# Designing a minibinder against a Polynucleobacter DUF4936 protein

The target is a DUF4936 domain-containing protein from Polynucleobacter.

Target sequence: MNLYVYYKFLVDELPGVSSVVQRVQEQLAKEFPGLEFDLLKRPNKDDAGRETWMEIYILSDAVLPQFRLRLDQLALEEGLPHPRLNELFVPIDS

Starting minibinder: SLTQAEKDAIRLPIIERLFDEVVRERGDPELARNLYAGAPDIHEQLLGVWRYAAAKGKTEAEIQEIVRDSINQIAEFRQAMLERERRRRGQ

Every structure and binding outcome described here comes from computational prediction, not from measurement.

## Helices 2 and 3 against the target's loops and strands

The first trial models Y52H, and it appears to impair binding relative to the starting design. Tyr52, on the binder's helix 2, rests against the target's helical Leu76 and loop residue His82. Histidine's smaller, more polar ring may cover that pair less well, although the variant cannot be placed on the target with confidence. The binder keeps its tyrosine.

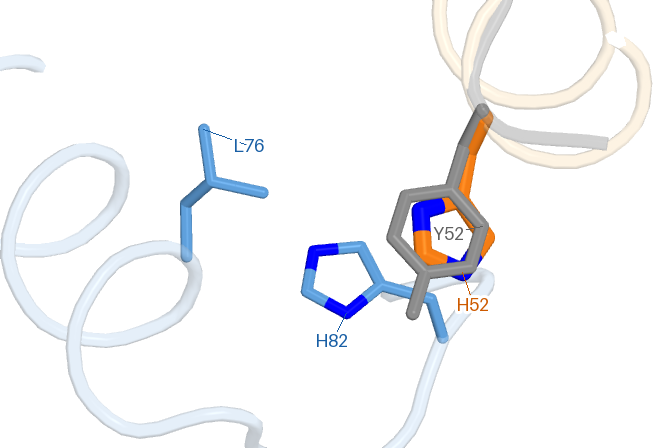
Y52H laid onto the earlier design's pose near target Leu76 and His82, with the old side chain in gray, the new one in orange and target residues in blue. Dashes in these pictures mark polar contacts in a single prediction; the discussion ignores those that don't recur across predictions.

The Q45H and D69Y variant is predicted to bind less tightly than the starting design. On binder helix 2, Gln45 lies against target Asn86 and hydrogen bonds to its backbone, while Asp69 on helix 3 forms a salt bridge with target Arg50. Histidine changes the hydrogen-bonding geometry and tyrosine removes the charge. Either could hurt, and no reliable pose emerges.

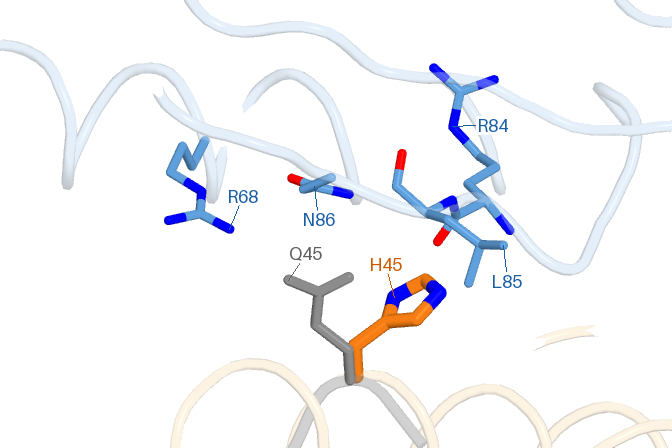
Q45H laid onto the earlier design's pose, with target Arg68, Arg84, Leu85 and Asn86.

Within the binder, the Y52R mutation decreases predicted affinity. The ring lying against target Leu76 and His82 gives way to a flexible, positively charged chain, and the binding geometry is uncertain. Arginine has plenty of reach, so length alone seems insufficient for this partly hydrophobic patch.

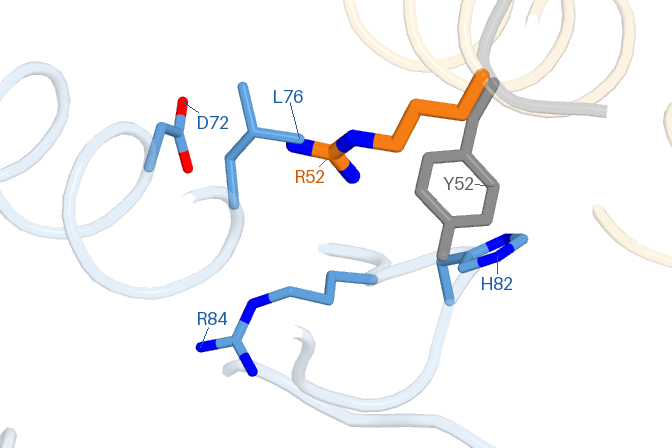
Y52R beside target Asp72, Leu76, His82 and Arg84.

Modeled next is E76L on helix 3, and it appears to weaken binding. The binder's Glu76 only grazes target Lys8, and the leucine variant has no dependable pose. Opposite charges attract even without close packing, so the glutamate may contribute more than its light contact suggests.

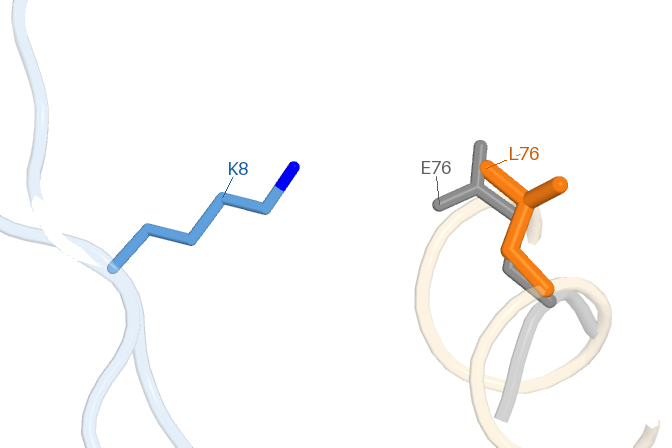
E76L overlaid on the earlier design's pose next to target Lys8.

The Q73E variant is expected to bind about as well as the starting design, which remains the best design so far. Gln73, on binder helix 3, sits against target Lys8 and Leu85. Glutamate has nearly the same shape and could in principle pair with the lysine, but the modeled complex is too uncertain to show whether it does.

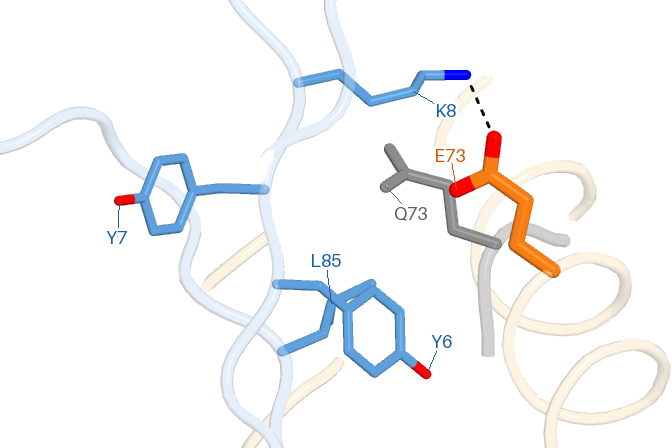
Q73E with target Tyr6, Tyr7, Lys8 and Leu85.

## Helix 3 and the target's aromatic patch

Together, the binder mutations E76K and F77R lower the computed affinity. The binder's Phe77 nestles among the target's strand residues Tyr4, Tyr6, Met54, Glu87 and Phe89, a largely hydrophobic surface that suits a phenyl ring. Arginine would bring a charge onto that surface, while the new lysine could repel target Lys8. The variant's placement is unclear, and the two effects cannot be separated.

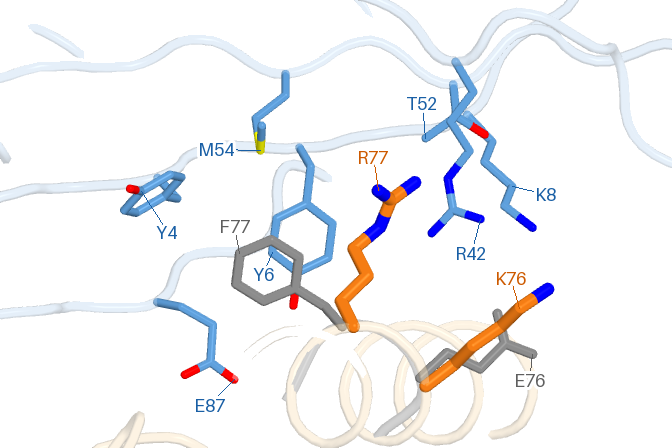
F77R and E76K laid onto the earlier design's pose, with target residues including Tyr4, Tyr6, Lys8, Met54 and Glu87.

What is modeled in this trial is F77Y alone, and it appears to impair binding. Tyrosine keeps the ring that meets the target's aromatic patch and adds only a hydroxyl. With no trustworthy pose, the reason is an inference: the hydroxyl may crowd the site or be buried without a good hydrogen-bond partner.

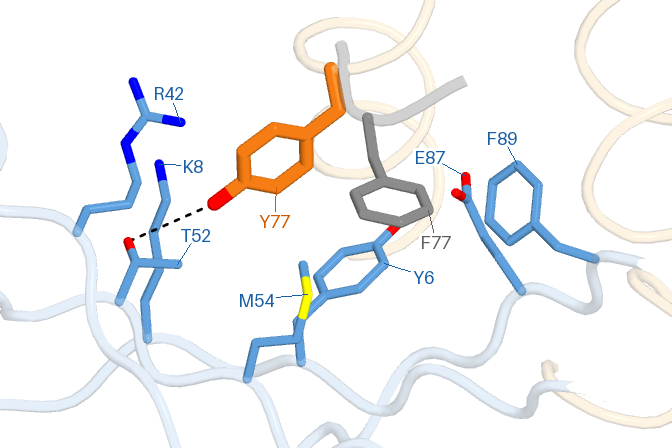
F77Y among target residues including Tyr6, Met54, Glu87 and Phe89.

The variant combining F77Y and R88E is predicted to bind less avidly than the starting design. Arg88, near the end of binder helix 3, just brushes target Ile92, and the new side chains cannot be located reliably. Reversing that peripheral charge does not rescue the tyrosine, though its own effect is unknown.

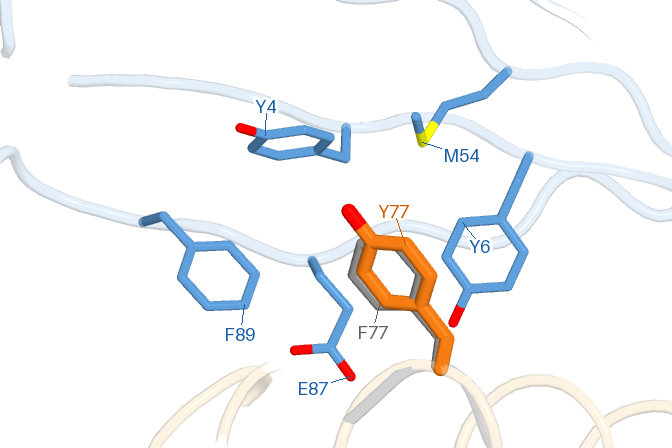
F77Y overlaid on the earlier design's pose, with target Tyr4, Tyr6, Met54, Glu87 and Phe89.

## Around the target's His82, Pro83 and Leu85

Back on binder helix 2, Y52Q reduces predicted affinity. Glutamine offers a polar amide where tyrosine lays a broad ring against target Leu76 and His82, and its own contacts are unresolved. With histidine and arginine also falling short, the site seems to prefer a large aromatic face.

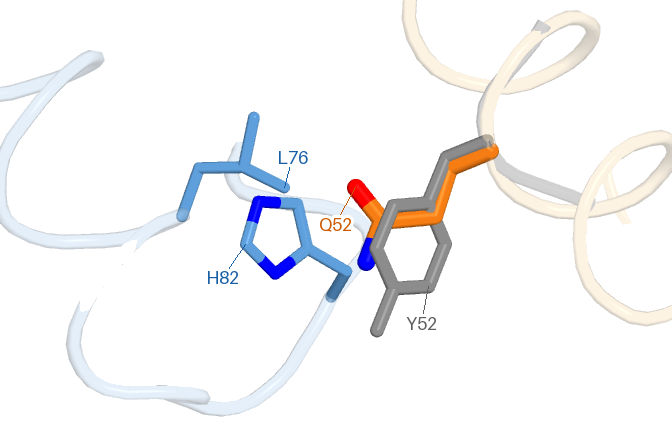
Y52Q laid onto the earlier design's pose beside target Leu76 and His82.

This trial models V49F, which appears to weaken binding. Val49, also on binder helix 2, makes a compact hydrophobic contact with Pro83 in a target loop. Phenylalanine is hydrophobic too but much bulkier, so it may hold the surfaces apart. There is no firm pose to confirm a clash.

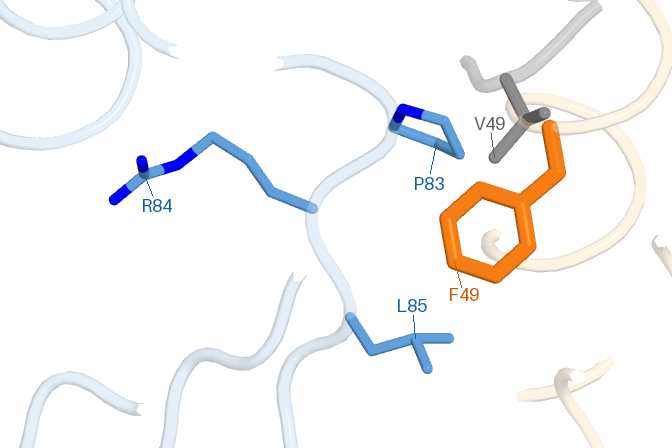
V49F with target Pro83, Arg84 and Leu85.

The S70K and E76V variant is expected to bind less tightly than the starting design, which is still the best so far. On binder helix 3, the small Ser70 fits against target Leu85, where a long, charged lysine may be awkward. Valine meanwhile removes the negative charge near target Lys8. The new arrangement is uncertain, and either mutation could be responsible.

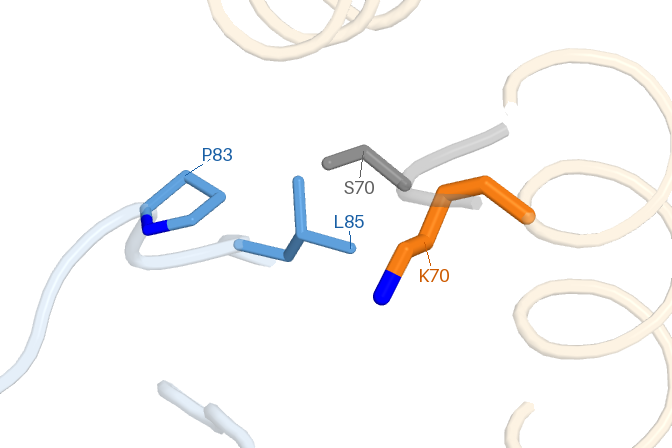
S70K beside target Pro83 and Leu85.

## Helix 1 and the helix 2 edge of the interface

Within the binder, Q4E and F19L together greatly increase predicted affinity, and both are carried forward in a new best design. The two positions are on helix 1, and neither has a steady contact with the target before or after. Elsewhere, binder Ile66 gains a contact with target Pro83. The backbone hydrogen bond between binder Gly38 and target Leu88 disappears, as does the salt bridge between binder Asp41 and target Arg68.

These contacts do not readily explain so large a gain. The mutations may alter how the binder's helices settle together, but neither can be credited individually.

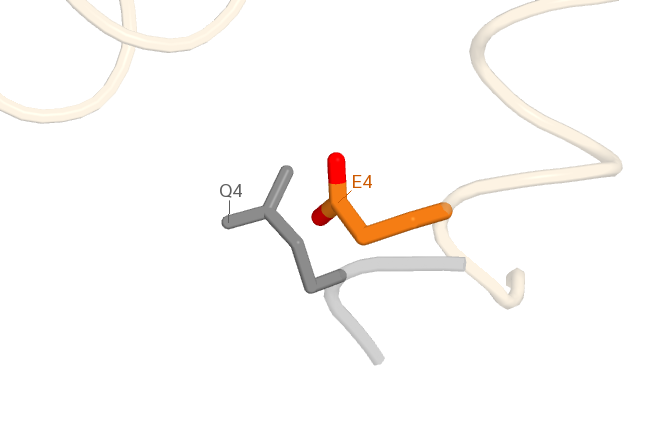
Q4E on the binder, with no target residue close enough to be drawn.

Modeled on top of those mutations is G38S, and it appears to enhance binding, so it joins the best design so far. At this helix 2 position, glycine no longer has a steady target contact, and serine makes none either. The contacts therefore offer no explanation. One possibility is that replacing a very flexible glycine steadies the binder's backbone.

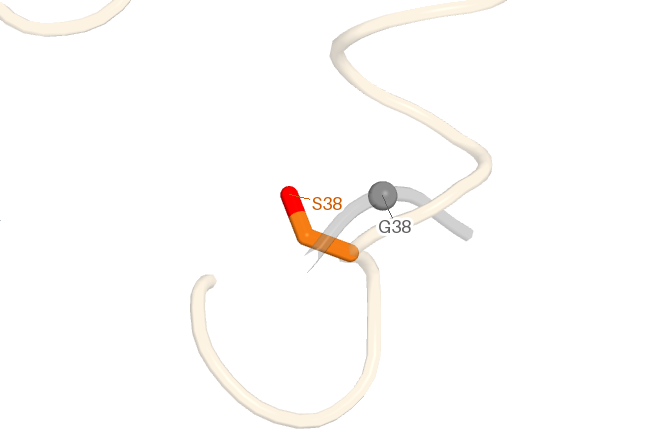
G38S on the binder, with no target residue near enough to show.

## The center of the interface and its surroundings

The V49M and D69N variant is predicted to bind far less avidly than the best design so far. Methionine puts a longer chain where the binder's valine meets target Pro83. Asparagine keeps roughly the shape of aspartate but lacks the charge for the salt bridge with target Arg50. No convincing pose emerges, and crowding, the lost charge or both could be at work.

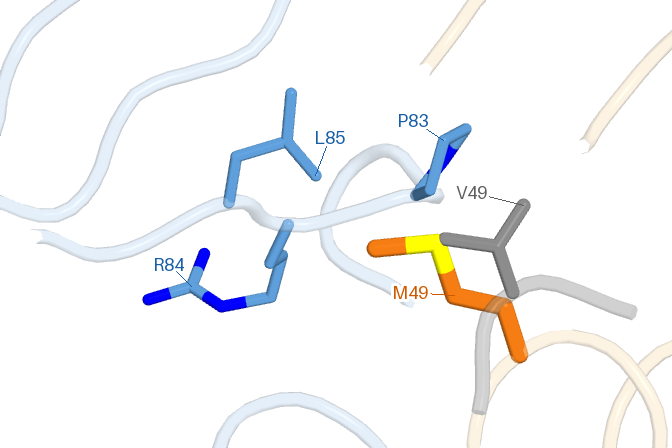
V49M with target Pro83, Arg84 and Leu85.

In the binder, Q45L with S70I sharply decreases computed affinity. Leucine's side chain cannot make the hydrogen bond that glutamine forms with the backbone of target Asn86, and isoleucine adds branched bulk where serine meets target Leu85. The variant's position is unsettled and the causes are entangled, but making both sites more hydrophobic does not pay off here.

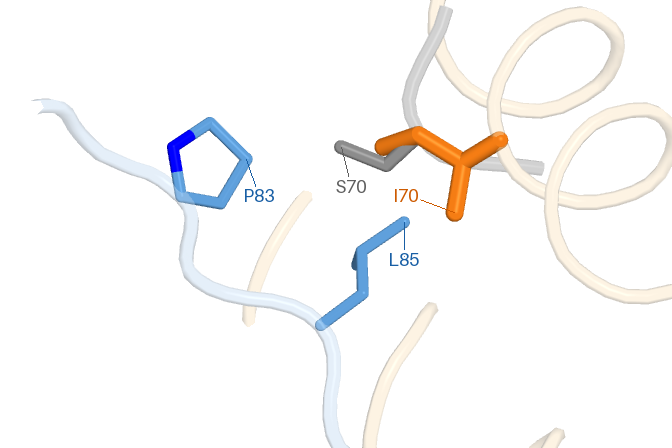
S70I next to target Pro83 and Leu85.

What is modeled here is Y52H with I74S, and the pair appears to impair binding severely. The binder's His52 still meets target His82 but loses tyrosine's contact with Leu76. On binder helix 3, Ile74 lies against target Leu85, whereas Ser74 only skims target Tyr6, Leu85 and Glu87. Both mutations shrink a side chain and thin out hydrophobic packing, which plausibly accounts for the loss.

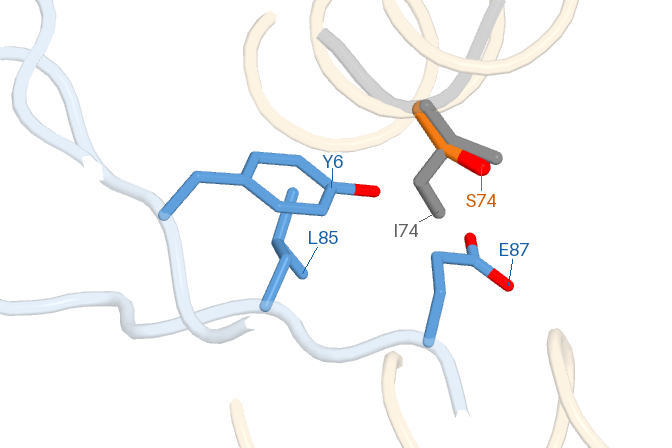
I74S with target Tyr6, Leu85 and Glu87.

The Y52Q and I66E variant is expected to bind less tightly than the best design so far. Like histidine, glutamine keeps the contact with target His82 and gives up Leu76, which suggests that tyrosine's value lies in spanning both. On binder helix 3, Glu66 still rests on target Pro83 as isoleucine does, though a charged group may suit that nonpolar ring less well. Its share of the loss is unknown.

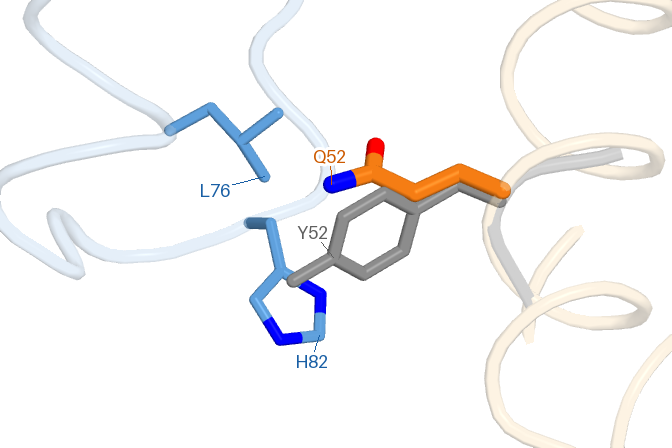
Y52Q beside target Leu76 and His82.

Within binder helix 3, S70Y and R78H together greatly decrease predicted affinity. Tyrosine puts a large ring where the small serine meets target Leu85. The binder's Arg78 lies along target Glu87 and forms a salt bridge with it, which a shorter, mostly neutral histidine is unlikely to maintain. The variant cannot be positioned reliably, so the loss could come from either mutation or both.

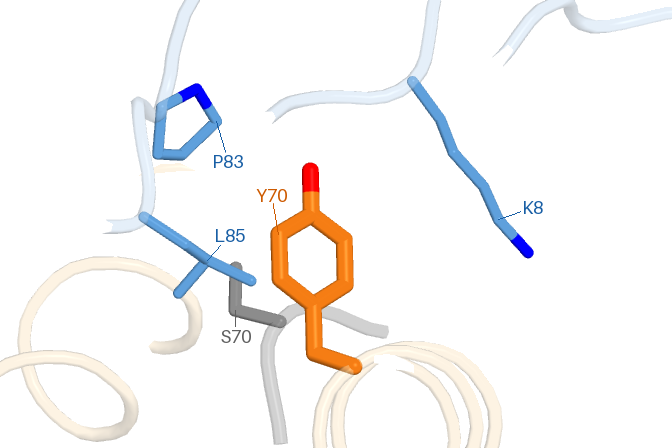
S70Y with target Lys8, Pro83 and Leu85.

This trial models R26W with Q73M, and the pair appears to leave binding about the same, so neither is kept. Position 26, on binder helix 1, has no lasting target contact as arginine or tryptophan. The binder's Met73 retains glutamine's contacts with target Lys8 and Leu85 and adds Tyr7. An extra contact, then, need not mean a better design.

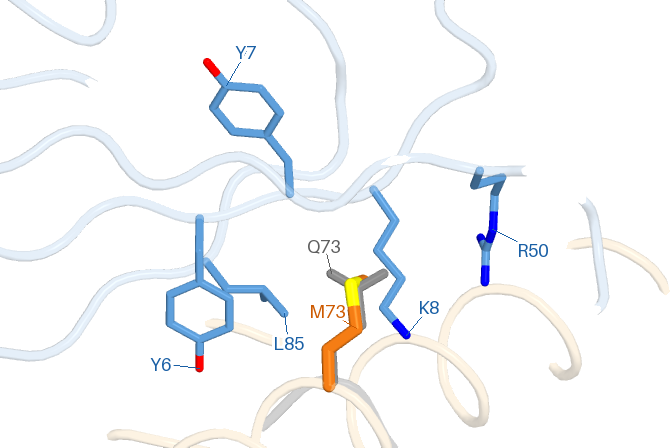
Q73M among target Tyr6, Tyr7, Lys8, Arg50 and Leu85.

## The whole interface

The best design overall carries Q4E, F19L and G38S. It is predicted to bind far better than the starting design, and its interface is modeled with confidence.

Final minibinder: SLTEAEKDAIRLPIIERLLDEVVRERGDPELARNLYASAPDIHEQLLGVWRYAAAKGKTEAEIQEIVRDSINQIAEFRQAMLERERRRRGQ

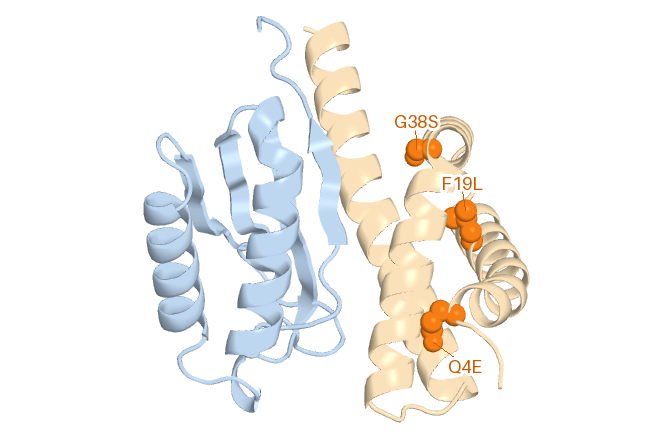
The whole final complex, with the target in pale blue, the binder in pale orange and the side chains that differ from the start as orange spheres.

None of the three retained mutations makes a lasting contact with the target, so positions outside the contact surface are worth exploring too. The interface itself is carried by binder helices 2 and 3, where the predictions favor two aromatic anchors: Phe77 among target Tyr4, Tyr6, Met54, Glu87 and Phe89, and Tyr52 spanning target Leu76 and His82. Alongside them, the favored design sets the aliphatic Val49 and Ile66 against target Pro83, and the hydrophobic Ile74 and small Ser70 against target Leu85.

On the polar side, the predictions favor keeping binder Gln45 to hydrogen bond with the backbone of target Asn86, along with complementary charges. In the final model, binder Asp69, Glu76 and Arg78 form salt bridges with target Arg50, Lys8 and Glu87, respectively. Binder position 73 looks more forgiving, as variants with glutamate or methionine there fare about as well as those with glutamine. The evidence for positions 45, 66, 69, 70, 74 and 78 is less direct, because each is changed only alongside another mutation.

In the binder, the predictions argue against extra bulk at positions 49 and 70, a hydroxyl or charge at 77, and a smaller ring or flexible polar chain at 52. They also disfavor variants that put polar side chains at 66 or 74, or that give up the hydrogen-bonding glutamine or any of the three paired charges.